Designing a nanobody against aspartate kinase from Burkholderiales

How does a binder cover a surface that is partly oily and partly charged? This site on aspartate kinase from Burkholderiales is built from helices and nearby loops, where alanine, valine and leucine lie among aspartate, glutamine and arginine. Covering nonpolar groups is generally favorable, but taking water away from polar groups is costly unless they find new partners.

Target sequence: MHEGTTNLRTLIASMSPVLNRERVACVNLALGEKAPDGIPGSAIIGTFREQEGLTVFVELGVAERFNLKISFRAAWITLLLRSDLSSAGLTAAFSGALGAVGISCNVVAATYHDHIFVPLEAADDAMGVLEQLQRDAASQNGMTLQ

Starting nanobody sequence: QVQLQESGGGLVQAGGSLRLSCAASGYIDGIIFMGWYRQAPGKEREFVAAITTDGHTFYADSVKGRFTISRDNAKNTVYLQMNSLKPEDTAVYYCAALDLEDSYLTFYWGQGTQVTVSS

Backbone model:
């Protein structure tokens, strides 16, 4: 526990949250439903297979242009810290801090980075929480992140 | 350990104002933010407002535009200015501090101060 605490504080101090320019739409394609032709593959941020169909995370402007049925809209935050340097405690720390101020989030631990999706209207507040958490961890380590 | 001391609650008529204060003492270096939560009888405690050490503020939708949180860093004190109070704001208001300890977050709570808004 204490050894992980030292590593965790360093990870939090280094996590480097960045708000992506792209806004995200979550769309469900039901079983047997086909995506409209012409959606660029580069606009698809990710997919998740469910019993009810395929969940597609797609750039918001593309979802709107193709008149897709949007379940919810999200802001997309990427932690620049590489995910192979991450630990289980990092997710608990930032998701707990967001939850404390009423911001729900979805987290994807991808190959290179962790990604955080928050309600679109909460983007600035989520960045504020993550940046404060990072600054506080850096302060306690006796380091200034630059 | 962090200790929190609230003050400023009371009885006020609808449309009125109150200002709550919370002073933090003890080992406060790890505090990420301080804020206010409230609990009405028979309801769960709910978030009201918070402010980070760097001054970024957060508000529940139900209080945006009416409540303002601020911080005096020299006194380690946060304030909640509550304007345009409604009977629905009646609750015990708790000061809270969220601290990062080791590998998990810790909440510290004050004892609470009653705010009653009469119609």
């Amino acid at each position: 526990m204490h050894e992980g605490t030292t590593n965790l504080r360093t990870l939090i101090a280094s996590m480097s949250p960045v708000l992506n320019r792209e806004r995200v739409a979550c769309v469900n394609l039901a079983l047997g439903e086909k995506a409209p032709d012409g959606i660029p593959g580069s606009a698809i941020i990710g997919t998740f297979r469910e019993q009810e169909g395929l969940t597609v995370f797609v750039e918001l402007g593309v979802a709107e242009r193709f008149n897709l049925k949007i379940s919810f809209r999200a802001a997309w935050i990427t932690l620049l810290l590489r995910s192979d340097l991450s630990s289980a405690g990092l997710t608990a720390a930032f998701s707990g801090a967001l939850g404390a101020v009423g911001i729900s989030c979805n987290v994807v631990a991808a190959t290179y980075h962790d990604h955080i999706f928050v309600p679109l209207e909460a983007a600035d507040d989520a960045m504020g929480v993550l940046e404060q958490l990072q600054r506080d961890a850096a302060s306690q380590n006796g380091m200034t992140l630059q | 350990q962090v200790q929190l001391q609230e003050s400023g609650g009371g009885l006020v008529q609808a449309g009125g104002s109150l200002r709550l204060s919370c002073a933090a003492s003890g080992y406060i270096d790890g505090i990420i933010f301080m804020g206010w939560y409230r609990q009405a009888p028979g309801k769960e405690r709910e978030f009201v407002a918070a402010i980070t050490t760097d001054g970024h503020t957060f508000y529940a939708d139900s209080v945006k535009g009416r409540f303002t949180i601020s911080r005096d860093n020299a006194k380690n004190t946060v304030y909640l200015q509550m304007n345009s109070l409604k009977p629905e704001d009646t609750a015990v208001y708790y000061c809270a501090a969220l601290d990062l300890e080791d590998s998990y977050l810790t909440f510290y709570w004050g004892q609470g101060t009653q705010v009653t808004v009469s119609s």

All structures and binding effects described here come from computer prediction, and none is measured in a laboratory. Residues are numbered sequentially along each chain, with no antibody numbering scheme. CDR1, CDR2 and CDR3 are the nanobody's binding loops, and the framework supports them.

Every substitution is in the binder. Each variant is made from the baseline, the best design so far, and compared with it. The first baseline is the starting nanobody, which cannot be placed on the target with confidence.

1. What happens when aspartate 54 to glycine and histidine 56 to arginine are made together in CDR2? The variant outperforms the starting design in silico and becomes the baseline. Arg56 forms a salt bridge with the target's Asp125, hydrogen bonds to the backbone of its Asp124 and rests against its Gly128. Gly54 only grazes target Gln132. Removing a negative charge and adding a long, positive side chain plausibly suits this acidic patch, although the two effects are not separated here.

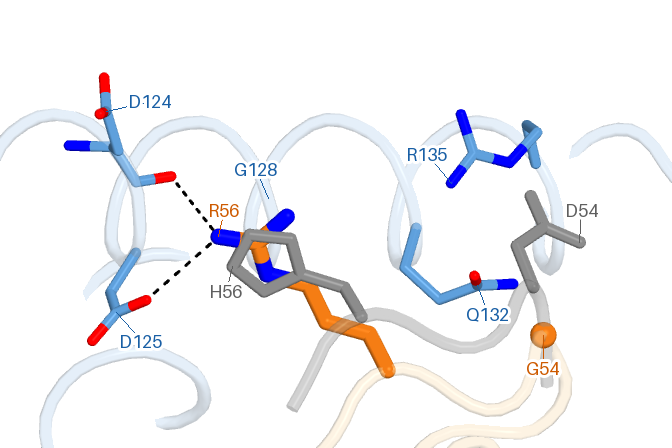
Histidine 56 to arginine and aspartate 54 to glycine, with old side chains in gray, new ones in orange, and target residues including Asp124, Asp125, Gly128 and Gln132 in blue. Here and below, any dashes link polar atoms that lie close in one sampled model; the text follows the consensus of the predictions, so the two can differ.

2. How does CDR1 respond to isoleucine 28 to phenylalanine, isoleucine 32 to threonine and phenylalanine 33 to tyrosine? The modelled interaction is about the same, so the baseline stands. Position 28 has no lasting contact in either form. Ile32 lies against target Leu133 and Asp136, whereas Thr32 keeps only the aspartate and hydrogen bonds to it. Phe33 covers target Ala97 and Ala100; Tyr33 covers target Ala97, Val101 and Val129 and hydrogen bonds to the backbone of the last. Binder Ala50 also meets target Val101. Gains and losses may roughly cancel.

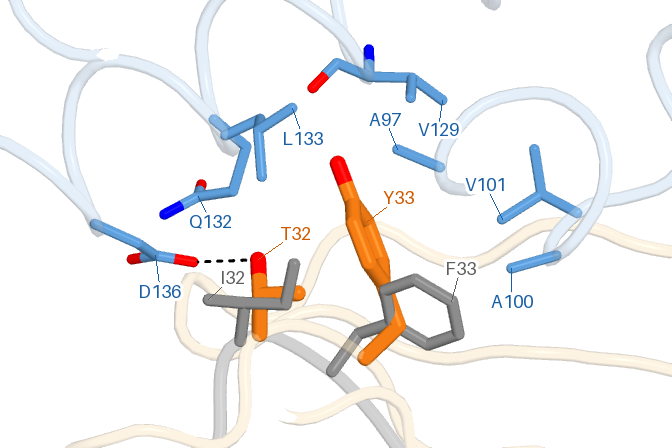
Phenylalanine 33 to tyrosine and isoleucine 32 to threonine, with target Ala97, Ala100, Val101, Val129, Leu133 and Asp136.

3. What does arginine 56 to lysine do by itself in CDR2? The modelled interaction gets much weaker, and arginine stays. Arg56 engages target Asp124, Asp125 and Gly128, but the lysine variant has no reliable placement. Both side chains are positive, so charge alone seems insufficient. Arginine's longer reach and flat guanidinium group probably let it engage a carboxylate and a backbone carbonyl together.

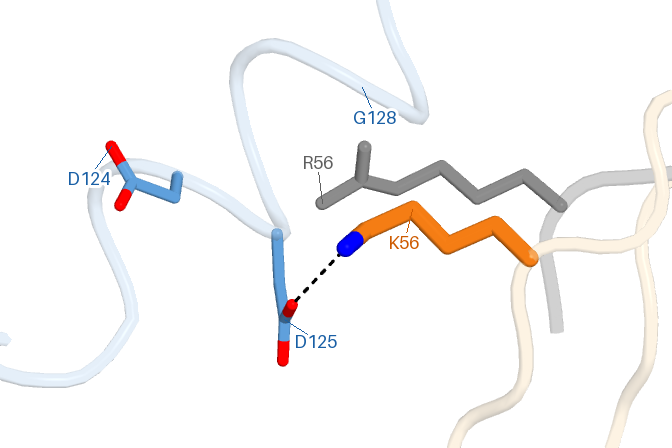
Arginine 56 to lysine, with target Asp124, Asp125 and Gly128.

4. What follows from phenylalanine 58 to tyrosine, also in CDR2? The modelled interaction gets stronger, and Tyr58 joins the baseline. The ring still lies against target Val101, Asp125 and Val129, and a hydrogen bond to the backbone of that Val129 appears. Meanwhile, binder Arg56 loses its contact with target Gly128. The added hydroxyl may help in this setting by finding a polar partner while preserving the ring's fit.

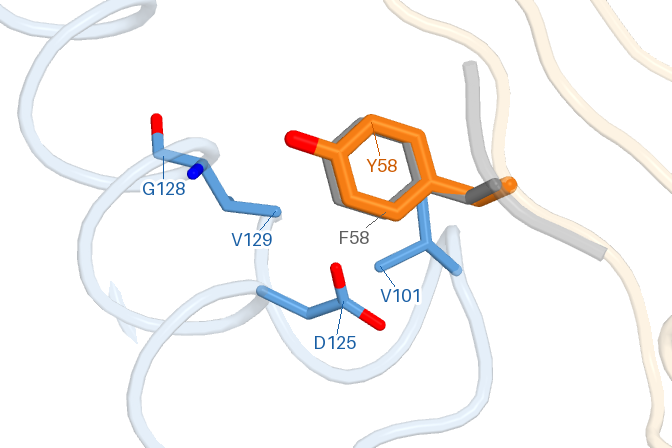
Phenylalanine 58 to tyrosine, with target Val101, Asp125, Gly128 and Val129.

5. What comes of glycine 30 to glutamate and phenylalanine 33 to valine in CDR1, plus leucine 100 to valine in CDR3? The variant underperforms in silico by a wide margin and is dropped. In the baseline, Gly30 brushes target Gln140, and Phe33 covers target Ala97, Ala100, Val101 and Val129. Leu100 sits against target Ile12 and Ala137, with a backbone hydrogen bond to target Arg9. The variant's position on the target is uncertain. The shorter valines may leave nonpolar surface uncovered, but glutamate could also disturb its loop.

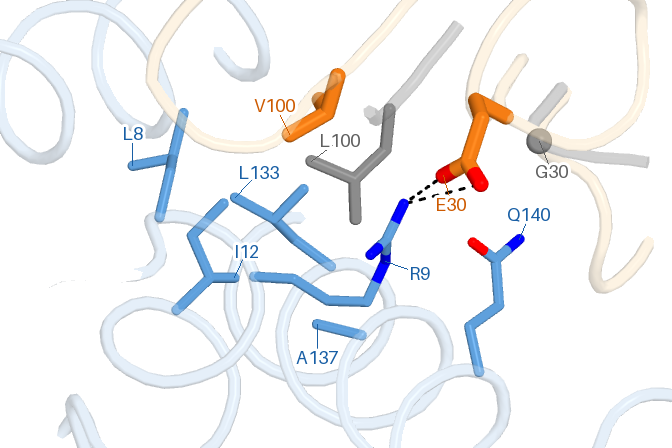
Leucine 100 to valine and glycine 30 to glutamate, with target Arg9, Ile12, Ala137 and Gln140.

6. How does serine 103 to valine in CDR3 fare? It makes the modelled interaction far weaker, leaving the baseline unchanged. Ser103 has only a glancing contact with target Leu8, yet with valine no dependable complex emerges. The contacts do not explain so large an effect. A branched, nonpolar residue might suit the loop's shape or exposure poorly.

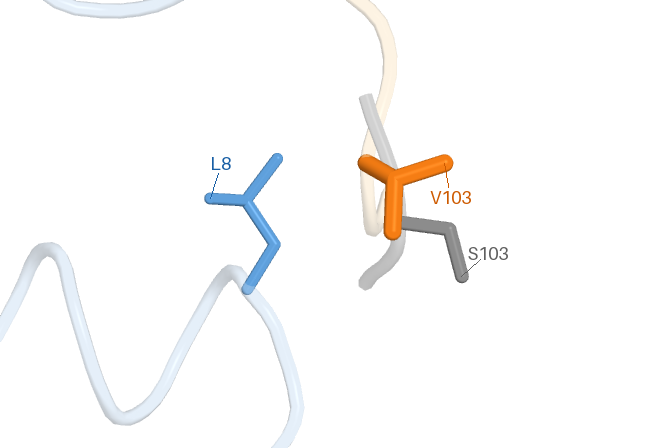
Serine 103 to valine, with target Leu8.

7. What if arginine 56 to lysine in CDR2 is paired with tyrosine 104 to methionine in CDR3? The pair greatly underperforms in silico, and neither is kept. Lys56 merely skims target Gly128, without arginine's bonds to target Asp124 and Asp125. Position 104 hardly meets target Leu8 in either form, while binder Tyr37 gains a hydrogen bond to the backbone of target Gly99. Given variant 3, losing arginine is the likelier cause.

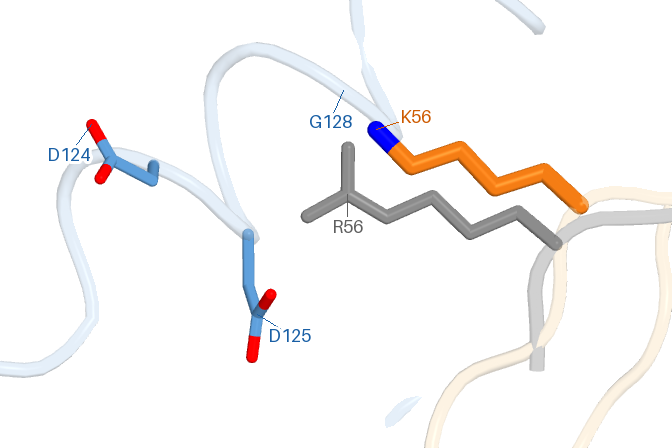
Arginine 56 to lysine, shown with Asp124, Asp125 and Gly128 of the target.

8. What is the effect of threonine 53 to serine in CDR2 with serine 103 to aspartate in CDR3? This variant outperforms the baseline in silico and replaces it. Ser53 keeps threonine's hydrogen bonds to target Gln132 and Asp136, though it no longer presses against the aspartate. Asp103 lightly contacts target Asn7 and Leu8, where serine reaches only the leucine, and binder Asp102 now settles against target Asn7. A subtle adjustment of either loop could be responsible.

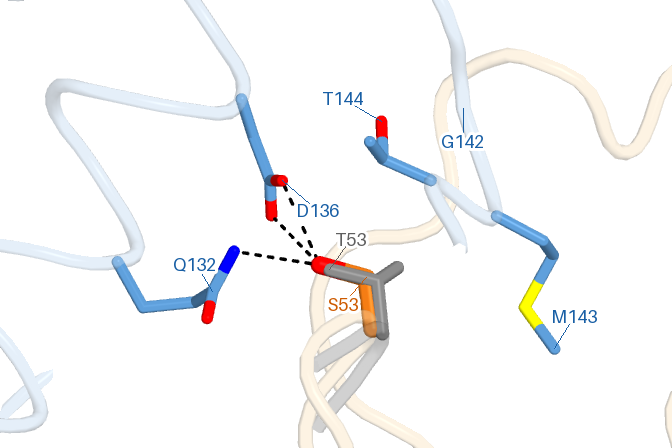
Threonine 53 to serine, with target Gln132, Asp136 and Met143.

9. What does leucine 98 to lysine do in CDR3? The modelled interaction gets much weaker, so leucine remains. Leu98 rests on target Ala97, whereas the lysine variant cannot be positioned with confidence. An alanine methyl group offers nothing to compensate a buried charge, which probably makes lysine costly here.

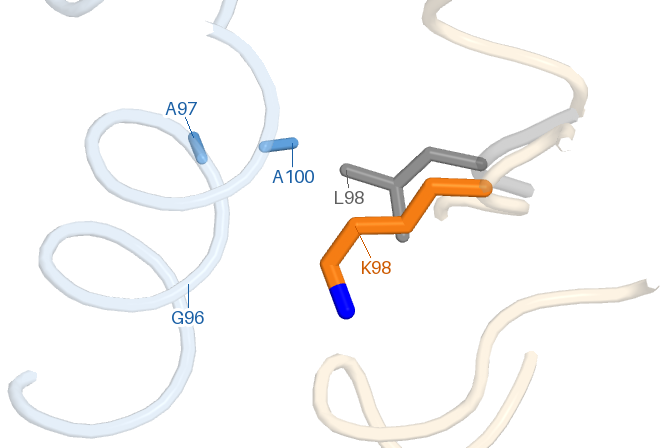
Leucine 98 to lysine, with target Gly96, Ala97 and Ala100.

10. What happens with isoleucine 28 to leucine, arginine 56 to glutamine and aspartate 102 to tyrosine, one in each CDR? In silico the variant underperforms heavily, and it is set aside. Asp102 contacts target Asn7, makes backbone-to-backbone hydrogen bonds with target Leu8 and Arg9, and forms a salt bridge with that arginine. Tyr102 only brushes the same leucine and arginine. Gln56 grazes target Gly128 and lacks the bonds to target Asp124 and Asp125, while position 28 loses its faint contact with target Gly142 and Met143. The binder shifts, and its Gly54 loses a backbone hydrogen bond to target Gln132. Removing the salt bridges is a plausible cause.

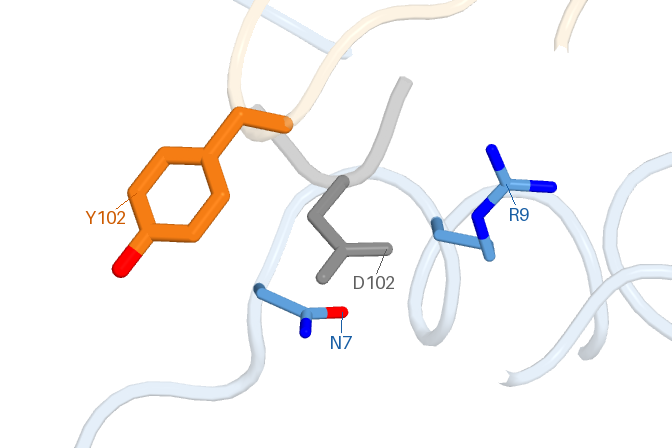
Aspartate 102 to tyrosine, with target Asn7 and Arg9.

11. How do arginine 56 to lysine and tyrosine 58 to lysine in CDR2 combine with aspartate 102 to glycine in CDR3? The modelled interaction becomes far weaker, and the baseline holds. No trustworthy arrangement is found for this variant. It removes the baseline's partners for target Asp125 and Arg9, along with the ring that covers target Val101, Asp125 and Val129 and bonds to the backbone there. Lys56 is damaging alone, so the cost of the other substitutions is unknown.

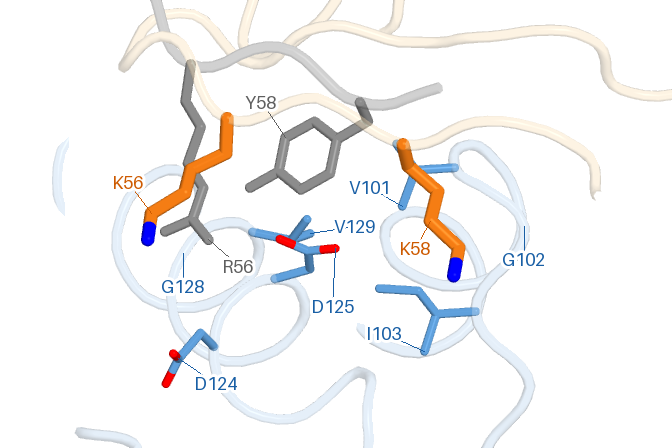
Tyrosine 58 to lysine and arginine 56 to lysine, with target Val101, Asp124, Asp125 and Val129.

12. What about arginine 56 to tyrosine in CDR2 and aspartate 102 to tyrosine in CDR3? Together they underperform severely in silico and are discarded. The original residues form salt bridges with target Asp125 and Arg9, respectively; with the tyrosines, the binder's placement is unresolved. Neutral rings probably cannot stand in for these charges, though neither substitution is tested alone.

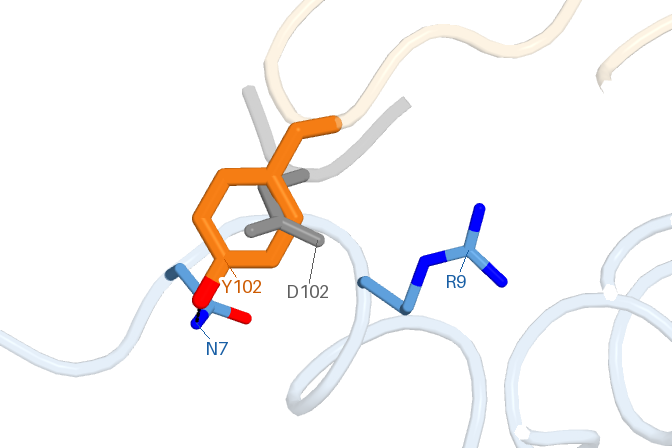
Aspartate 102 to tyrosine, shown with Asn7 and Arg9 of the target.

13. What results from isoleucine 32 to valine in CDR1? The modelled interaction gets stronger, and Val32 is carried forward. In the current baseline Ile32 lies against target Asp136 alone, while Val32 also meets target Leu133. Valine is a carbon smaller but still branched and nonpolar, which may let the loop sit more snugly on this helix.

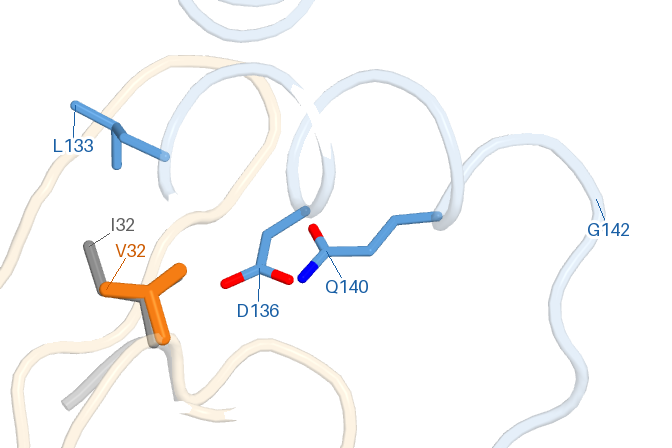
Isoleucine 32 to valine, with target Leu133 and Asp136.

14. What happens when phenylalanine 33 to leucine in CDR1 accompanies tyrosine 104 to serine and phenylalanine 107 to methionine in CDR3? The variant outperforms the baseline in silico, and all three are kept. Leu33 retains phenylalanine's contact with target Ala100 but gives up target Val101. Position 107 still rests on target Ala100, and position 104 still skims target Leu8. Framework Phe47 gains contact with target Gly102. Less aromatic bulk may ease the fit, but the contacts single out no substitution.

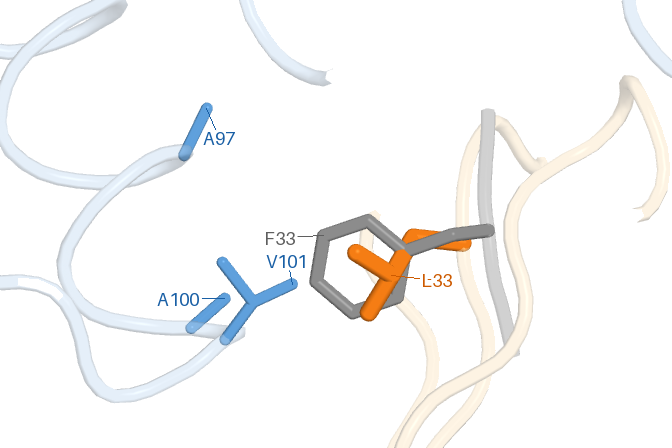
Phenylalanine 33 to leucine, with target Ala97, Ala100 and Val101.

15. How do aspartate 29 to glycine in CDR1 and tyrosine 58 to phenylalanine in CDR2 fare? They roughly match the baseline in silico and are not adopted. Asp29 brushes target Asn141, Gly142 and Met143, and Gly29 brushes only the methionine. Phe58 keeps the ring contacts but loses tyrosine's hydrogen bonds to the backbone of target Asp125 and Val129, while binder Arg56 regains target Gly128. The hydroxyl's benefit in variant 4 may depend on its surroundings, or Gly29 may offset its loss.

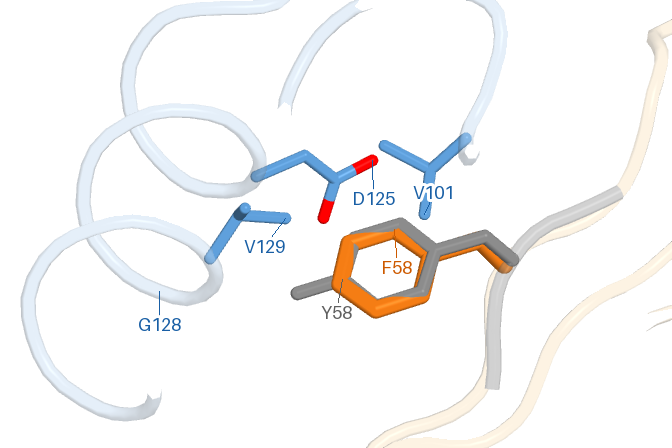
Tyrosine 58 to phenylalanine, with target Val101, Asp125, Gly128 and Val129.

The best design is variant 14, which also carries the substitutions of variants 1, 4, 8 and 13. It far outperforms the starting nanobody in silico, and its interface is predicted with confidence.

Final sequence: QVQLQESGGGLVQAGGSLRLSCAASGYIDGIVLMGWYRQAPGKEREFVAAITSGGRTYYADSVKGRFTISRDNAKNTVYLQMNSLKPEDTAVYYCAALDLEDDSLTMYWGQGTQVTVSS

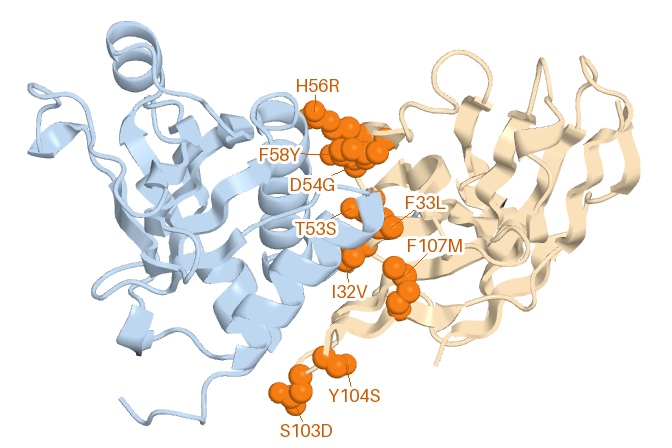
The whole final complex, with the target in pale blue, the binder in pale orange and side chains that differ from the start as orange spheres.

What does this target want from a binder? The predictions favor complementary charges, most clearly arginine at 56, facing target Asp125 and the backbone of target Asp124. They also favor aspartate at 102, facing target Arg9, although that evidence comes only from combined substitutions. An aromatic ring at 58 covers target Val101 and Val129, with tyrosine preferred in the isolated comparison. A small hydroxyl side chain at 53 hydrogen bonds to target Gln132 and Asp136.

Elsewhere the predictions favor nonpolar side chains of moderate size. Binder Val32 meets target Leu133, Asp136 and Met143, and binder Leu33 and Met107 share target Ala100. The leucines at 98, 100 and 105 meet target Ala97, Ala137 and Ala93, respectively. Framework residues, never varied here, complete the modelled interface: Tyr37 and Phe47 lie around target Ala100, and Arg71 and Asn73 engage target Leu145 and Gln146.

The predictions argue against replacing binder Arg56, even with lysine, and against lysine at 98 or valine at 103, where serine and aspartate are both accommodated. With less certainty, they also discourage removing the charge at 102 or shortening both 33 and 100 to valine.